# Designing a minibinder against an Acidobacteriaceae monooxygenase

The site on this antibiotic biosynthesis monooxygenase from Acidobacteriaceae posed a problem of mixed chemistry. A small, mostly helical hydrophobic patch lay among histidines and charged side chains of both signs, so a binder had to cover nonpolar surface while accommodating a polar rim.

Target sequence: MPDNKVILLVEATVKPEHRHLIVAVANESLPLTAAEPGVEVFYQTVRQEDPNRLVFFEVFRSEAAHDFHMQQEYTRKVFKALEGRLDAPPAVTRLTEL

Starting design, a 92-residue minibinder: MLTYEEAEKMSKEELRKVFKEYGLEDILNEILEKDKELVLLMIEMIELDLDSKKIREAAAEYLREEKGFDDEDVKKFLEIYDEVRERMKKRQ

Predicted complex (target, then binder):
């Protein structure tokens, strides 16, 4: 299989006072992201023990597909909305398929 | 445009001056006196207005969970929010 997939684990801890609106911003972009031809998986989740601990699992067909997603206005709006509303910068971990 | 972070740092007197400049004091000063967090929620909703339906649903969930609002109080809050949003957009 090609090893050009981009597999990401994205973790963010949102400030509690902003959680509901941040989730709404992320959910507003989700249909647009899911419609991208280069997106294979895009799960927006939270840890069961802490609703402020967001975990996104994302799979793009290629680095070019990931770059396309990152350049979209709806993606940029999500990152702009996160500014000032997290306890720390998001943790983005690239993963390799076994 | 006034952000949540800017408004949170303001005193009630500073916020009242901003409301006067936007023509909002008649609908927001009483709310500010009772609960600044409700005013901050409205400001945040306007700042993040990416899709008003989704923002309204999120605000309703917050009001029920954190402020104990029933459906009638959520409706009243959202009616005030609608008026605030309209006045701020007309100011453009």
């Amino acid at each position: 299989m090609p090893d050009n997939k981009v597999i990401l684990l994205v973790e963010a801890t949102v400030k509690p006072e902003h959680r509901h609106l941040i989730v709404a911003v992320a959910n507003e972009s989700l249909p647009l992201t899911a419609a991208e031809p280069g997106v294979e998986v895009f799960y927006q989740t939270v840890r069961q023990e802490d609703p402020n601990r967001l975990v996104f699992f994302e799979v793009f067909r290629s680095e070019a597909a990931h770059d396309f997603h990152m350049q979209q206005e709806y993606t940029r709006k999500v990152f702009k909305a996160l500014e000032g509303r997290l306890d720390a910068p998001p943790a983005v971990t690239r993963l390799t398929e076994l | 445009m006034l952000t949540y972070e800017e408004a949170e740092k303001m005193s009630k007197e500073e916020l009242r001056k901003v409301f006067k400049e936007y023509g909002l004091e008649d609908i927001l000063n009483e709310i500010l006196e009772k609960d600044k967090e409700l005013v901050l929620l409205m400001i945040e909703m306007i700042e993040l207005d990416l899709d008003s339906k989704k923002i309204r649903e999120a605000a309703a969930e917050y009001l029920r969970e954190e402020k104990g609002f029933d459906d009638e109080d959520v409706k009243k809050f959202l009616e005030i929010y609608d008026e605030v949003r309209e006045r701020m957009k007309k100011r453009q």

All structures and binding outcomes here were predicted by computation, and none was measured.

In the starting model, the binder's helix 4 laid Leu41 and Leu48 on the patch formed by target Leu21, Val25 and Ala81, while its Glu44 and Glu47 paired with target Arg85. The following loop met target Glu28, and helix 5 ran past target His20. Each trial edited the best design so far, and its edits were carried forward only if predicted binding improved.

## Trial 1: Y62F

The modeled complex suggested that Y62F loosened binding relative to the starting design. Without its hydroxyl, this helix 5 ring still rested against target His20. Binder Ile55 gained contact with target Val25, but binder Leu48 and Ala58 lost touch with target Leu21, so the cost may have come from shifted packing nearby.

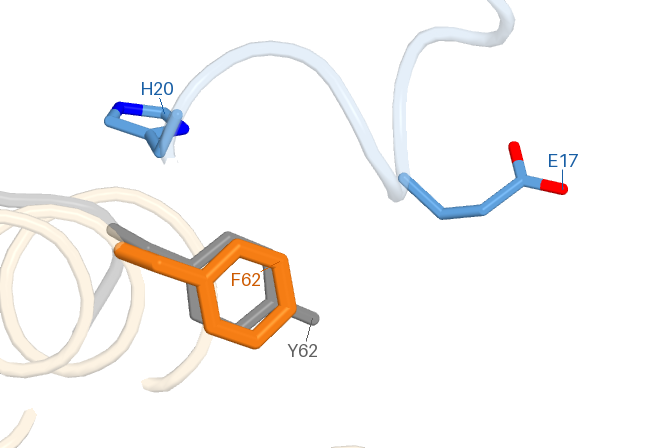
Y62F near target Glu17 and His20, with the old side chain in gray, the new one in orange and target residues in blue. Here and below, any dashes link polar atoms that lie close in one sampled model; a bond that most other predictions lack is treated as absent in the text.

## Trial 2: E44D

The E44D mutant was expected to bind less avidly than the starting design. On binder helix 4, Glu44 had hydrogen-bonded to target His18, formed a salt bridge with target Arg85, and packed against target His18 and Leu21. Aspartate kept all of this except the packing on His18, suggesting that glutamate's extra methylene was useful.

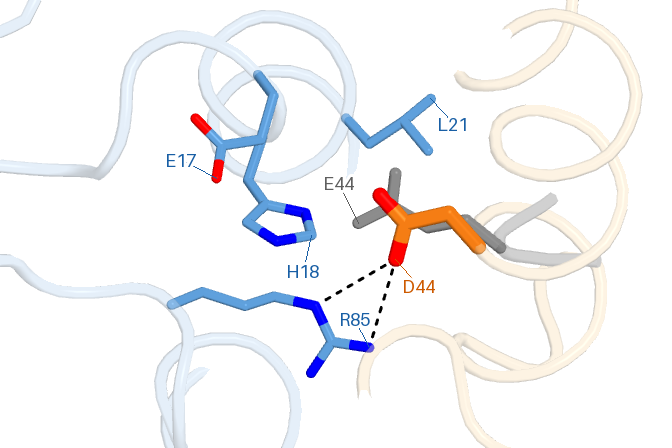
E44D beside target Glu17, His18, Leu21 and Arg85.

## Trial 3: L48F

The thing to know about L48F was that it weakened the predicted interaction. The helix 4 leucine had covered target Leu21, Val25 and Ala81, and phenylalanine also reached target Lys80 and Arg85. Binder Ala58, however, came away from target Leu21. The larger ring may have touched more surface while spoiling the fit around it.

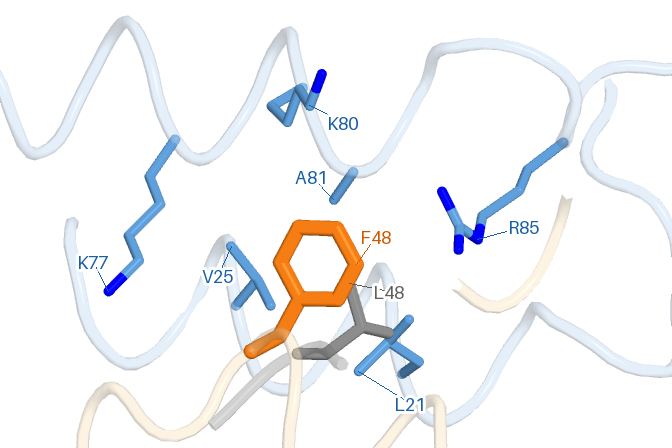
L48F among target Leu21, Val25, Lys77, Lys80, Ala81 and Arg85.

## Trial 4: E44H+E47D

According to the model, E44H+E47D likely diminished binding greatly. Both helix 4 glutamates had formed salt bridges with target Arg85, and the variant could not be placed reliably on the target. Removing one acid and shortening the other plausibly undid that pairing, although their separate costs were unresolved.

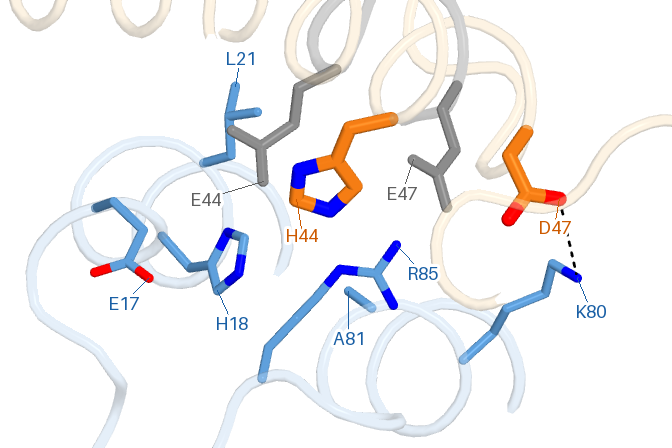
E44H+E47D with target His18, Leu21, Lys80 and Arg85.

## Trial 5: M45E+I55A+A59T

Under M45E+I55A+A59T, predicted binding was worse than for the starting design. Binder Met45 on helix 4 and Ile55 and Ala59 on helix 5 had only grazed target Leu21. The new Glu45 pressed against that leucine, Ala55 skimmed target Ala24 and Glu28, and Thr59 made no lasting contact.

Backbone hydrogen bonds appeared to target Lys77 and Glu28, but the bridge from binder Glu47 to target Arg85 disappeared, along with some helix 5 packing. Those losses, or a charge set against a hydrophobic residue, may have outweighed the gains.

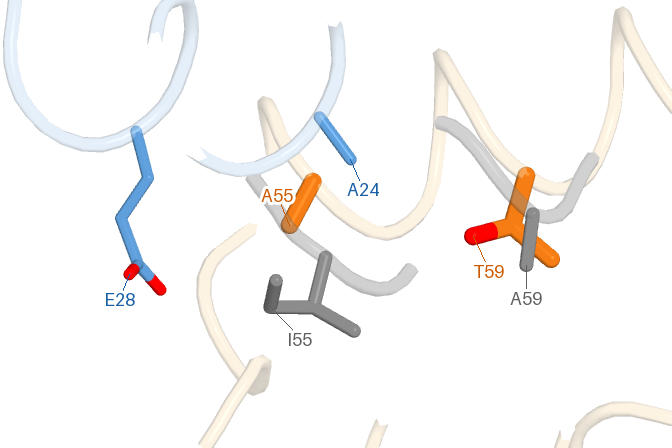
I55A and A59T near target Ala24 and Glu28, with the old binder laid onto the new pose.

## Trial 6: E47I+D51L

The modeled complex suggested that E47I+D51L loosened binding severely. On binder helix 4, Ile47 merely brushed target Arg85, where glutamate had made a salt bridge. Loop position 51 exchanged a backbone hydrogen bond to target Glu28 for packing against target Lys77, Lys80 and Ala81. Binder Leu50 also left target Val25, so the added hydrophobic surface seemed to favor a different, poorer arrangement.

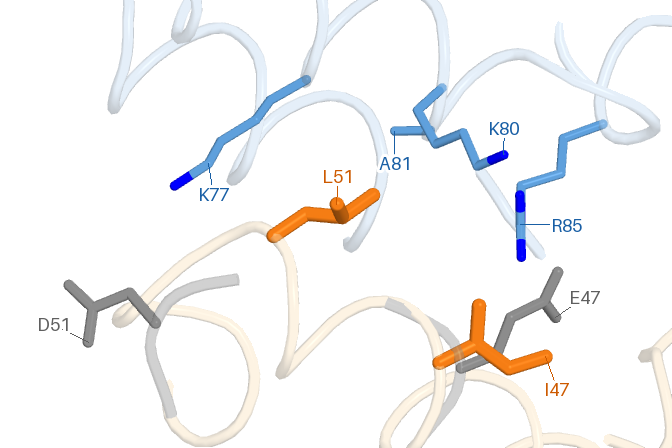
D51L and E47I near target Lys77, Lys80, Ala81 and Arg85, with the old binder laid onto the new pose.

## Trial 7: E65K

The E65K mutant was expected to bind less avidly than the starting design. Glu65 on binder helix 5 had hydrogen-bonded to target His20, whereas lysine found no stable partner. Binder Ala58 also lost contact with target Leu21. A carboxylate can accept a hydrogen bond from histidine and a charged lysine cannot, which probably contributed.

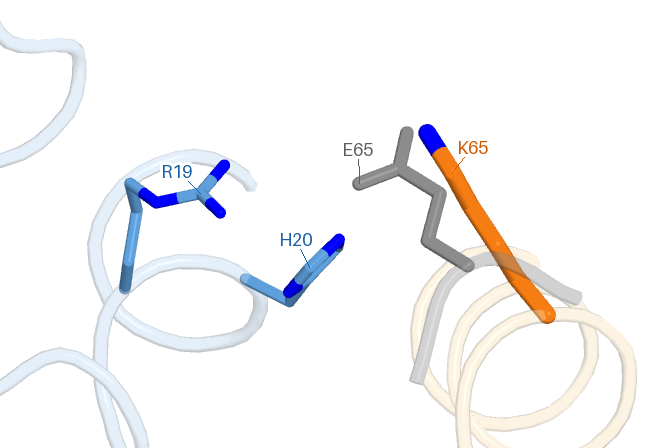
E65K beside target Arg19 and His20.

## Trial 8: E44K+E47K+L48I

E44K+E47K+L48I greatly weakened the predicted interaction, leaving no dependable bound arrangement. The edits replaced both helix 4 partners of target Arg85 with positive charges and changed the branching of the side chain over target Leu21 and Val25. Charge repulsion was a reasonable explanation, but the isoleucine's share was unknown.

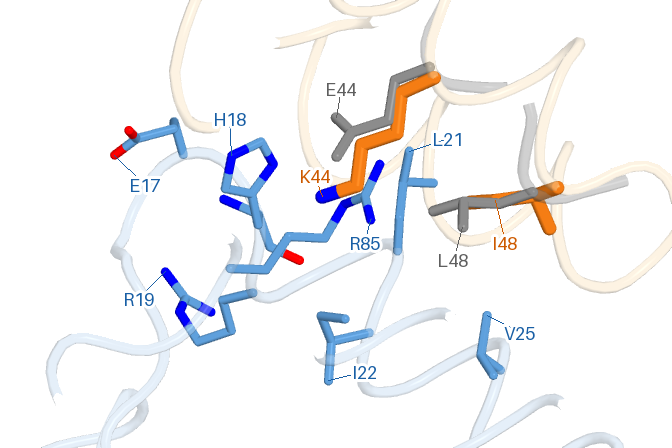
E44K and L48I near target His18, Leu21, Val25 and Arg85, with the variant laid onto the earlier design's pose.

## Trial 9: L41F+R56Y+Y62F

From what the model said, L41F+R56Y+Y62F likely enhanced binding, and it replaced the starting design as the best design so far. Phe41 on binder helix 4 lay against target Leu21, as leucine had. On helix 5, Phe62 stayed on target His20, while position 56 had no persistent target contact before or after.

Binder Glu66 gained a salt bridge to target Arg19 and packing against target His20, although binder Ala58 lost target Leu21. Because Y62F alone had been unfavorable, the gain presumably depended on one or both of the other edits.

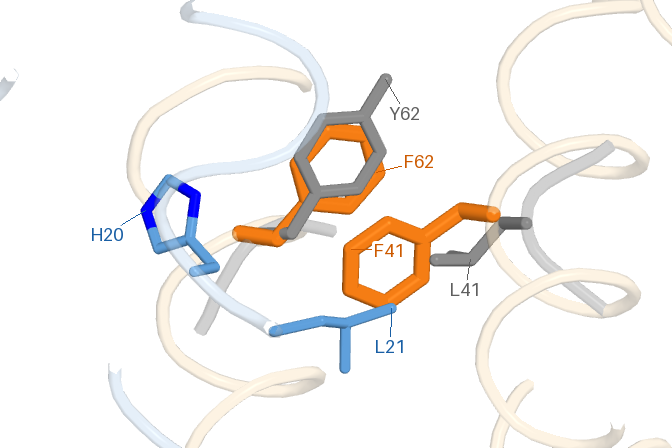
Y62F and L41F with target His20 and Leu21.

## Trial 10: F41Y+E44R+E65R

Under F41Y+E44R+E65R, computed binding was far worse than for the new best design so far, and the binder's placement became uncertain. Binder Glu44 had paired with target Arg85, and Glu65 by now paired with target Arg19. Arginines at both positions probably turned attraction into repulsion, obscuring any effect of the hydroxyl added near target Leu21.

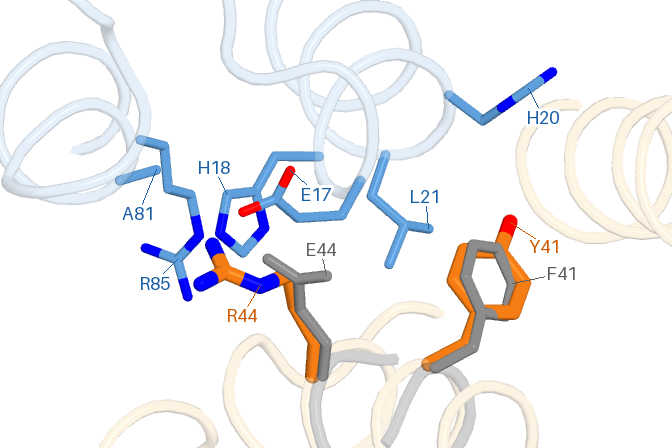
E44R and F41Y near target His18, His20, Leu21 and Arg85, with the variant laid onto the earlier design's pose.

## Trial 11: F41L

The modeled complex suggested that F41L loosened binding relative to the best design so far. Either side chain reached target Leu21. With leucine, binder Ala58 and Glu61 regained packing on the target, but binder Glu66 no longer lay against target His20. This reversal isolated Phe41 as a contributor to the gain in trial 9, perhaps because its ring filled the space by target Leu21 better.

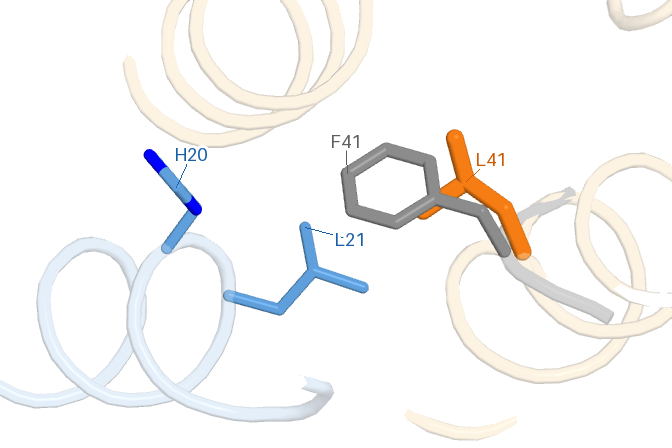
F41L beside target His20 and Leu21.

## Trial 12: M45F+D51G+E65R

The M45F+D51G+E65R mutant was expected to bind far less avidly than the best design so far. Binder Met45 had rested on target Leu21, Asp51 had made a backbone hydrogen bond to target Glu28, and Glu65 had engaged target Arg19 and His20. No trustworthy complex emerged to distinguish among crowding on helix 4, a more flexible loop and charge reversal on helix 5.

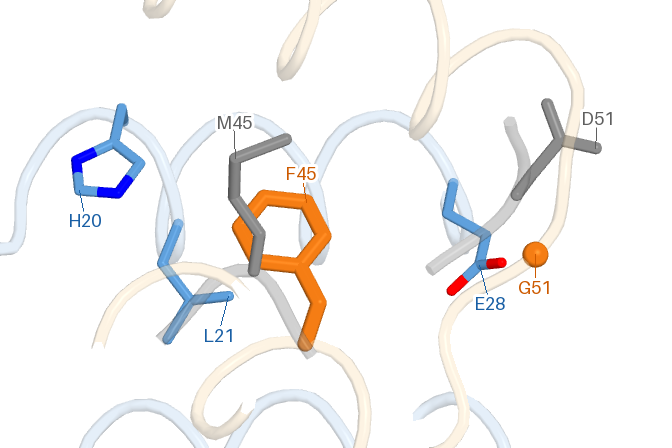
M45F and D51G with target His20, Leu21 and Glu28.

## Trial 13: E44L

The thing to know about E44L was that it sharply weakened the predicted interaction. This edit alone left the binder without a well-defined position on the target. Leucine could in principle pack against target Leu21, but it could replace neither the hydrogen bond to target His18 nor the salt bridge to target Arg85. The carboxylate therefore appeared to anchor helix 4.

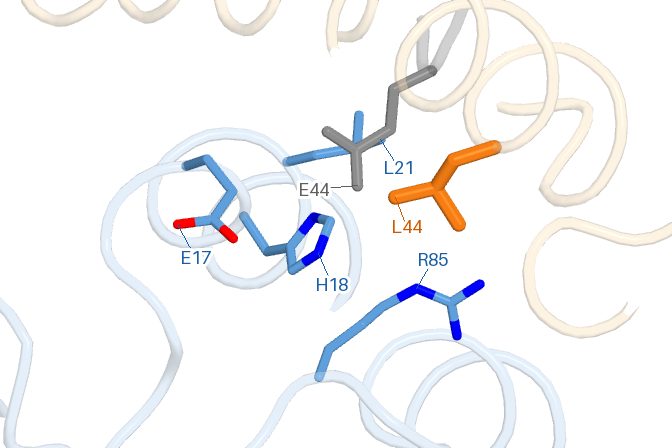
E44L beside target Glu17, His18, Leu21 and Arg85.

## Trial 14: E44M+E61G

According to the model, E44M+E61G likely diminished binding greatly, and no reliable pose remained. Methionine offered length but no charge to pair with target Arg85. Binder Glu61 had only skimmed target His20, though glycine could have destabilized helix 5. The result agreed with E44L without isolating either edit.

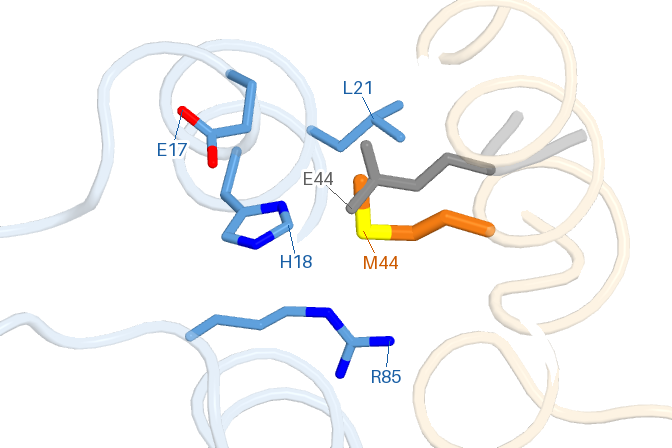
E44M beside target Glu17, His18, Leu21 and Arg85.

## Trial 15: F41L+E61P

Under F41L+E61P, predicted binding was far worse, with no credible docking. F41L alone had cost less and preserved contact with target Leu21, which pointed to the proline for the further damage. Since binder Glu61 had hardly met target His20, the likely cause was disruption of helix 5, as proline lacks the amide hydrogen that a helix uses.

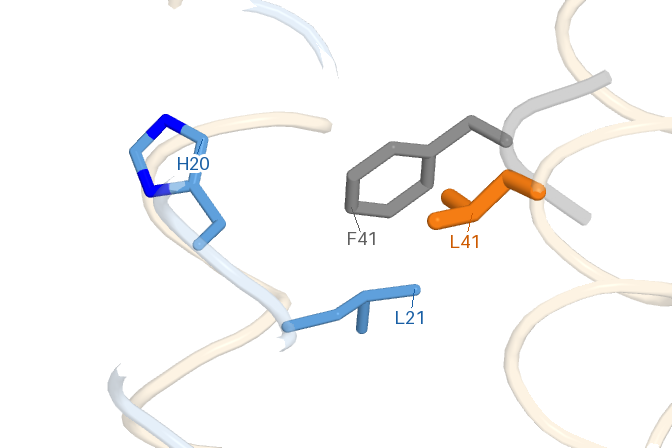
F41L with target His20 and Leu21.

## Trial 16: K53E+K54E

The modeled complex suggested that K53E+K54E tightened binding, and both edits were carried forward. At the start of binder helix 5, position 53 stayed without a steady partner. Glu54 kept the lysine's packing against target Asn27 and Glu28 and added target Ala24. Binder Ser52 newly packed against target Glu28 and hydrogen-bonded to it.

Simple charge pairing did not explain a gain from placing acids near a target glutamate. A local adjustment of the fit was possible, and neither edit could be credited alone.

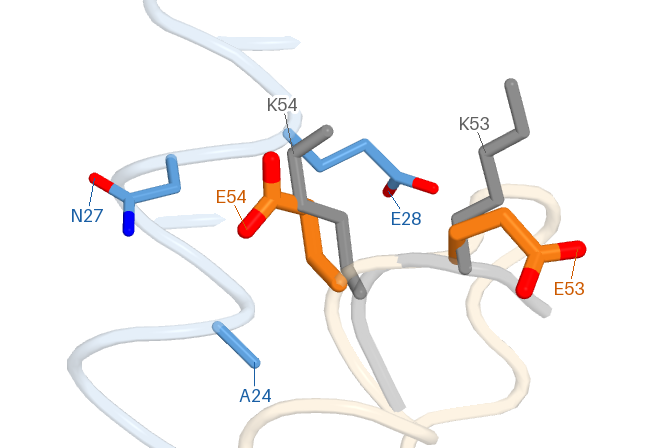
K54E and K53E near target Ala24, Asn27 and Glu28.

## Trial 17: E54Y

The E54Y mutant was expected to bind more avidly than the best design so far, and it was kept. Binder Tyr54 lay against target Asn27 and Glu28 but gave up target Ala24, and the recent contacts between binder Ser52 and target Glu28 vanished. The contacts alone thus did not explain the improvement. A broad, neutral ring may have covered this helix surface while relieving repulsion from target Glu28.

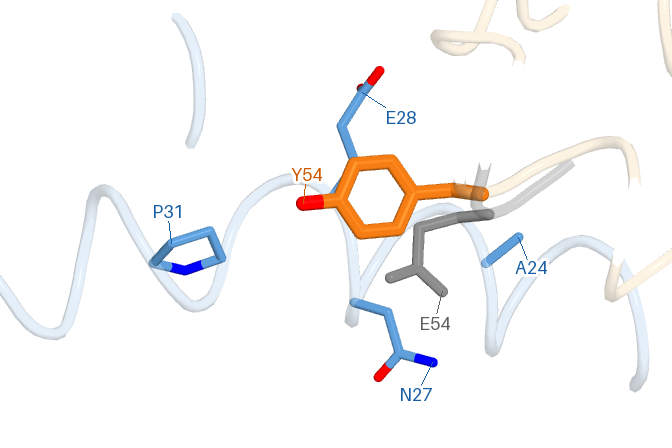
E54Y with target Ala24, Asn27, Glu28 and Pro31.

## Trial 18: L48F+L50Y+E65K

L48F+L50Y+E65K greatly weakened the predicted interaction. Binder Phe48 lost target Val25 and reached target Lys80 and Arg85. In the loop, Tyr50 traded target Ala24 and Glu28 for Leu21 and Lys77, and the backbone hydrogen bonds from binder Asp49 and Asp51 to the target were lost. Binder Lys65 engaged neither target Arg19 nor His20.

L48F and E65K had each been unfavorable in the starting design, and a displaced loop may have compounded their effects.

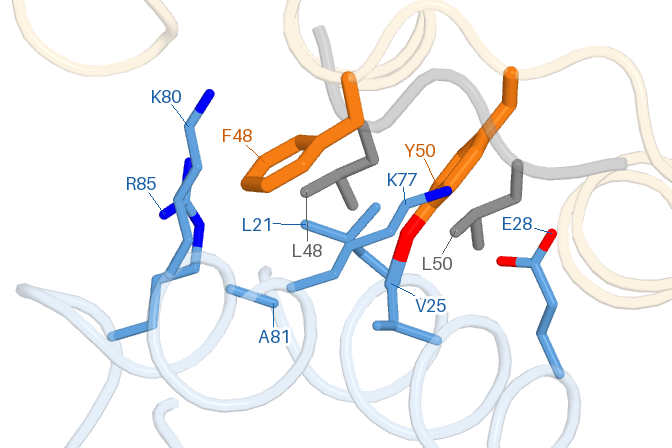
L48F and L50Y among target Leu21, Val25, Glu28, Lys77, Lys80, Ala81 and Arg85.

## Trial 19: E44F+D51Q+E61W

From what the model said, E44F+D51Q+E61W likely diminished binding severely, and the new contacts could not be assigned with confidence. Binder Gln51 removed a negative charge close to target Glu28, and Trp61 added bulk at the edge of target His20. Phe44 could not supply glutamate's polar bonds to target His18 and Arg85, a plausible cause given E44L, though not one isolated here.

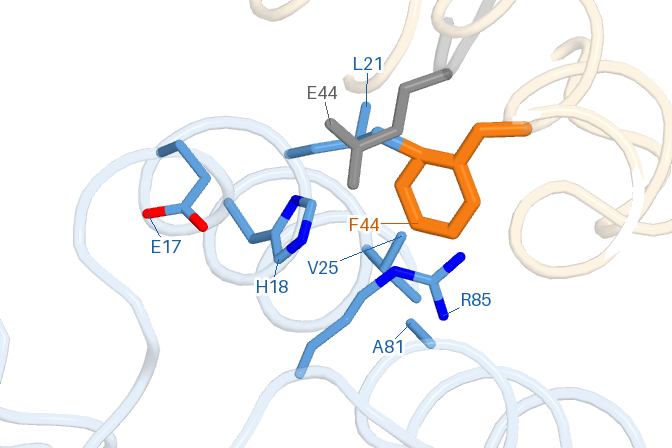
E44F among target Glu17, His18, Leu21, Val25, Ala81 and Arg85.

## The resulting design

The best design overall came from trial 17 and carried L41F+K53E+K54Y+R56Y+Y62F relative to the start. It was predicted to bind far better than the starting design, and its interface was modeled with confidence.

Final sequence: MLTYEEAEKMSKEELRKVFKEYGLEDILNEILEKDKELVLFMIEMIELDLDSEYIYEAAAEFLREEKGFDDEDVKKFLEIYDEVRERMKKRQ

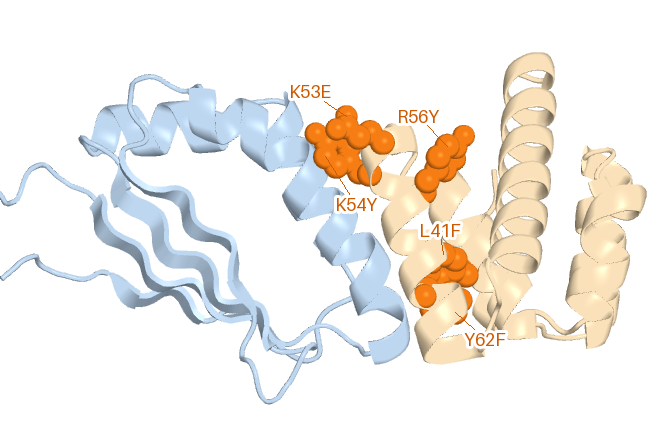
The whole final complex, with the target in pale blue, the binder in pale orange and side chains that differ from the start as orange spheres.

## What this target wanted from a binder

The predictions favored acids facing the target's arginines and histidines. The clearest case was binder Glu44, which joined target His18 and Arg85: aspartate was worse and leucine far worse. Binder Glu65 suited target Arg19 and His20, with Glu66 alongside it. Binder Glu47 also paired with target Arg85, although it was never edited alone.

Over the hydrophobic patch, the favored size depended on position, with phenylalanine at binder position 41 against target Leu21 but leucine at 48 against target Leu21, Val25 and Ala81. The best model also retained binder Met45, Leu50 and Ile55, along with the loop's backbone hydrogen bonds to target Lys77 and Glu28. Beside target Asn27 and Glu28, tyrosine was preferred to glutamate at binder position 54. Binder Glu53, Tyr56 and Phe62 were carried along without evidence of individual benefit.

The predictions argued against positive or nonpolar replacements for the acids facing the target's arginines, against extra bulk at binder position 48, and against proline within helix 5. They favored keeping the polar anchors and loop geometry intact while placing aromatic side chains at binder positions 41 and 54.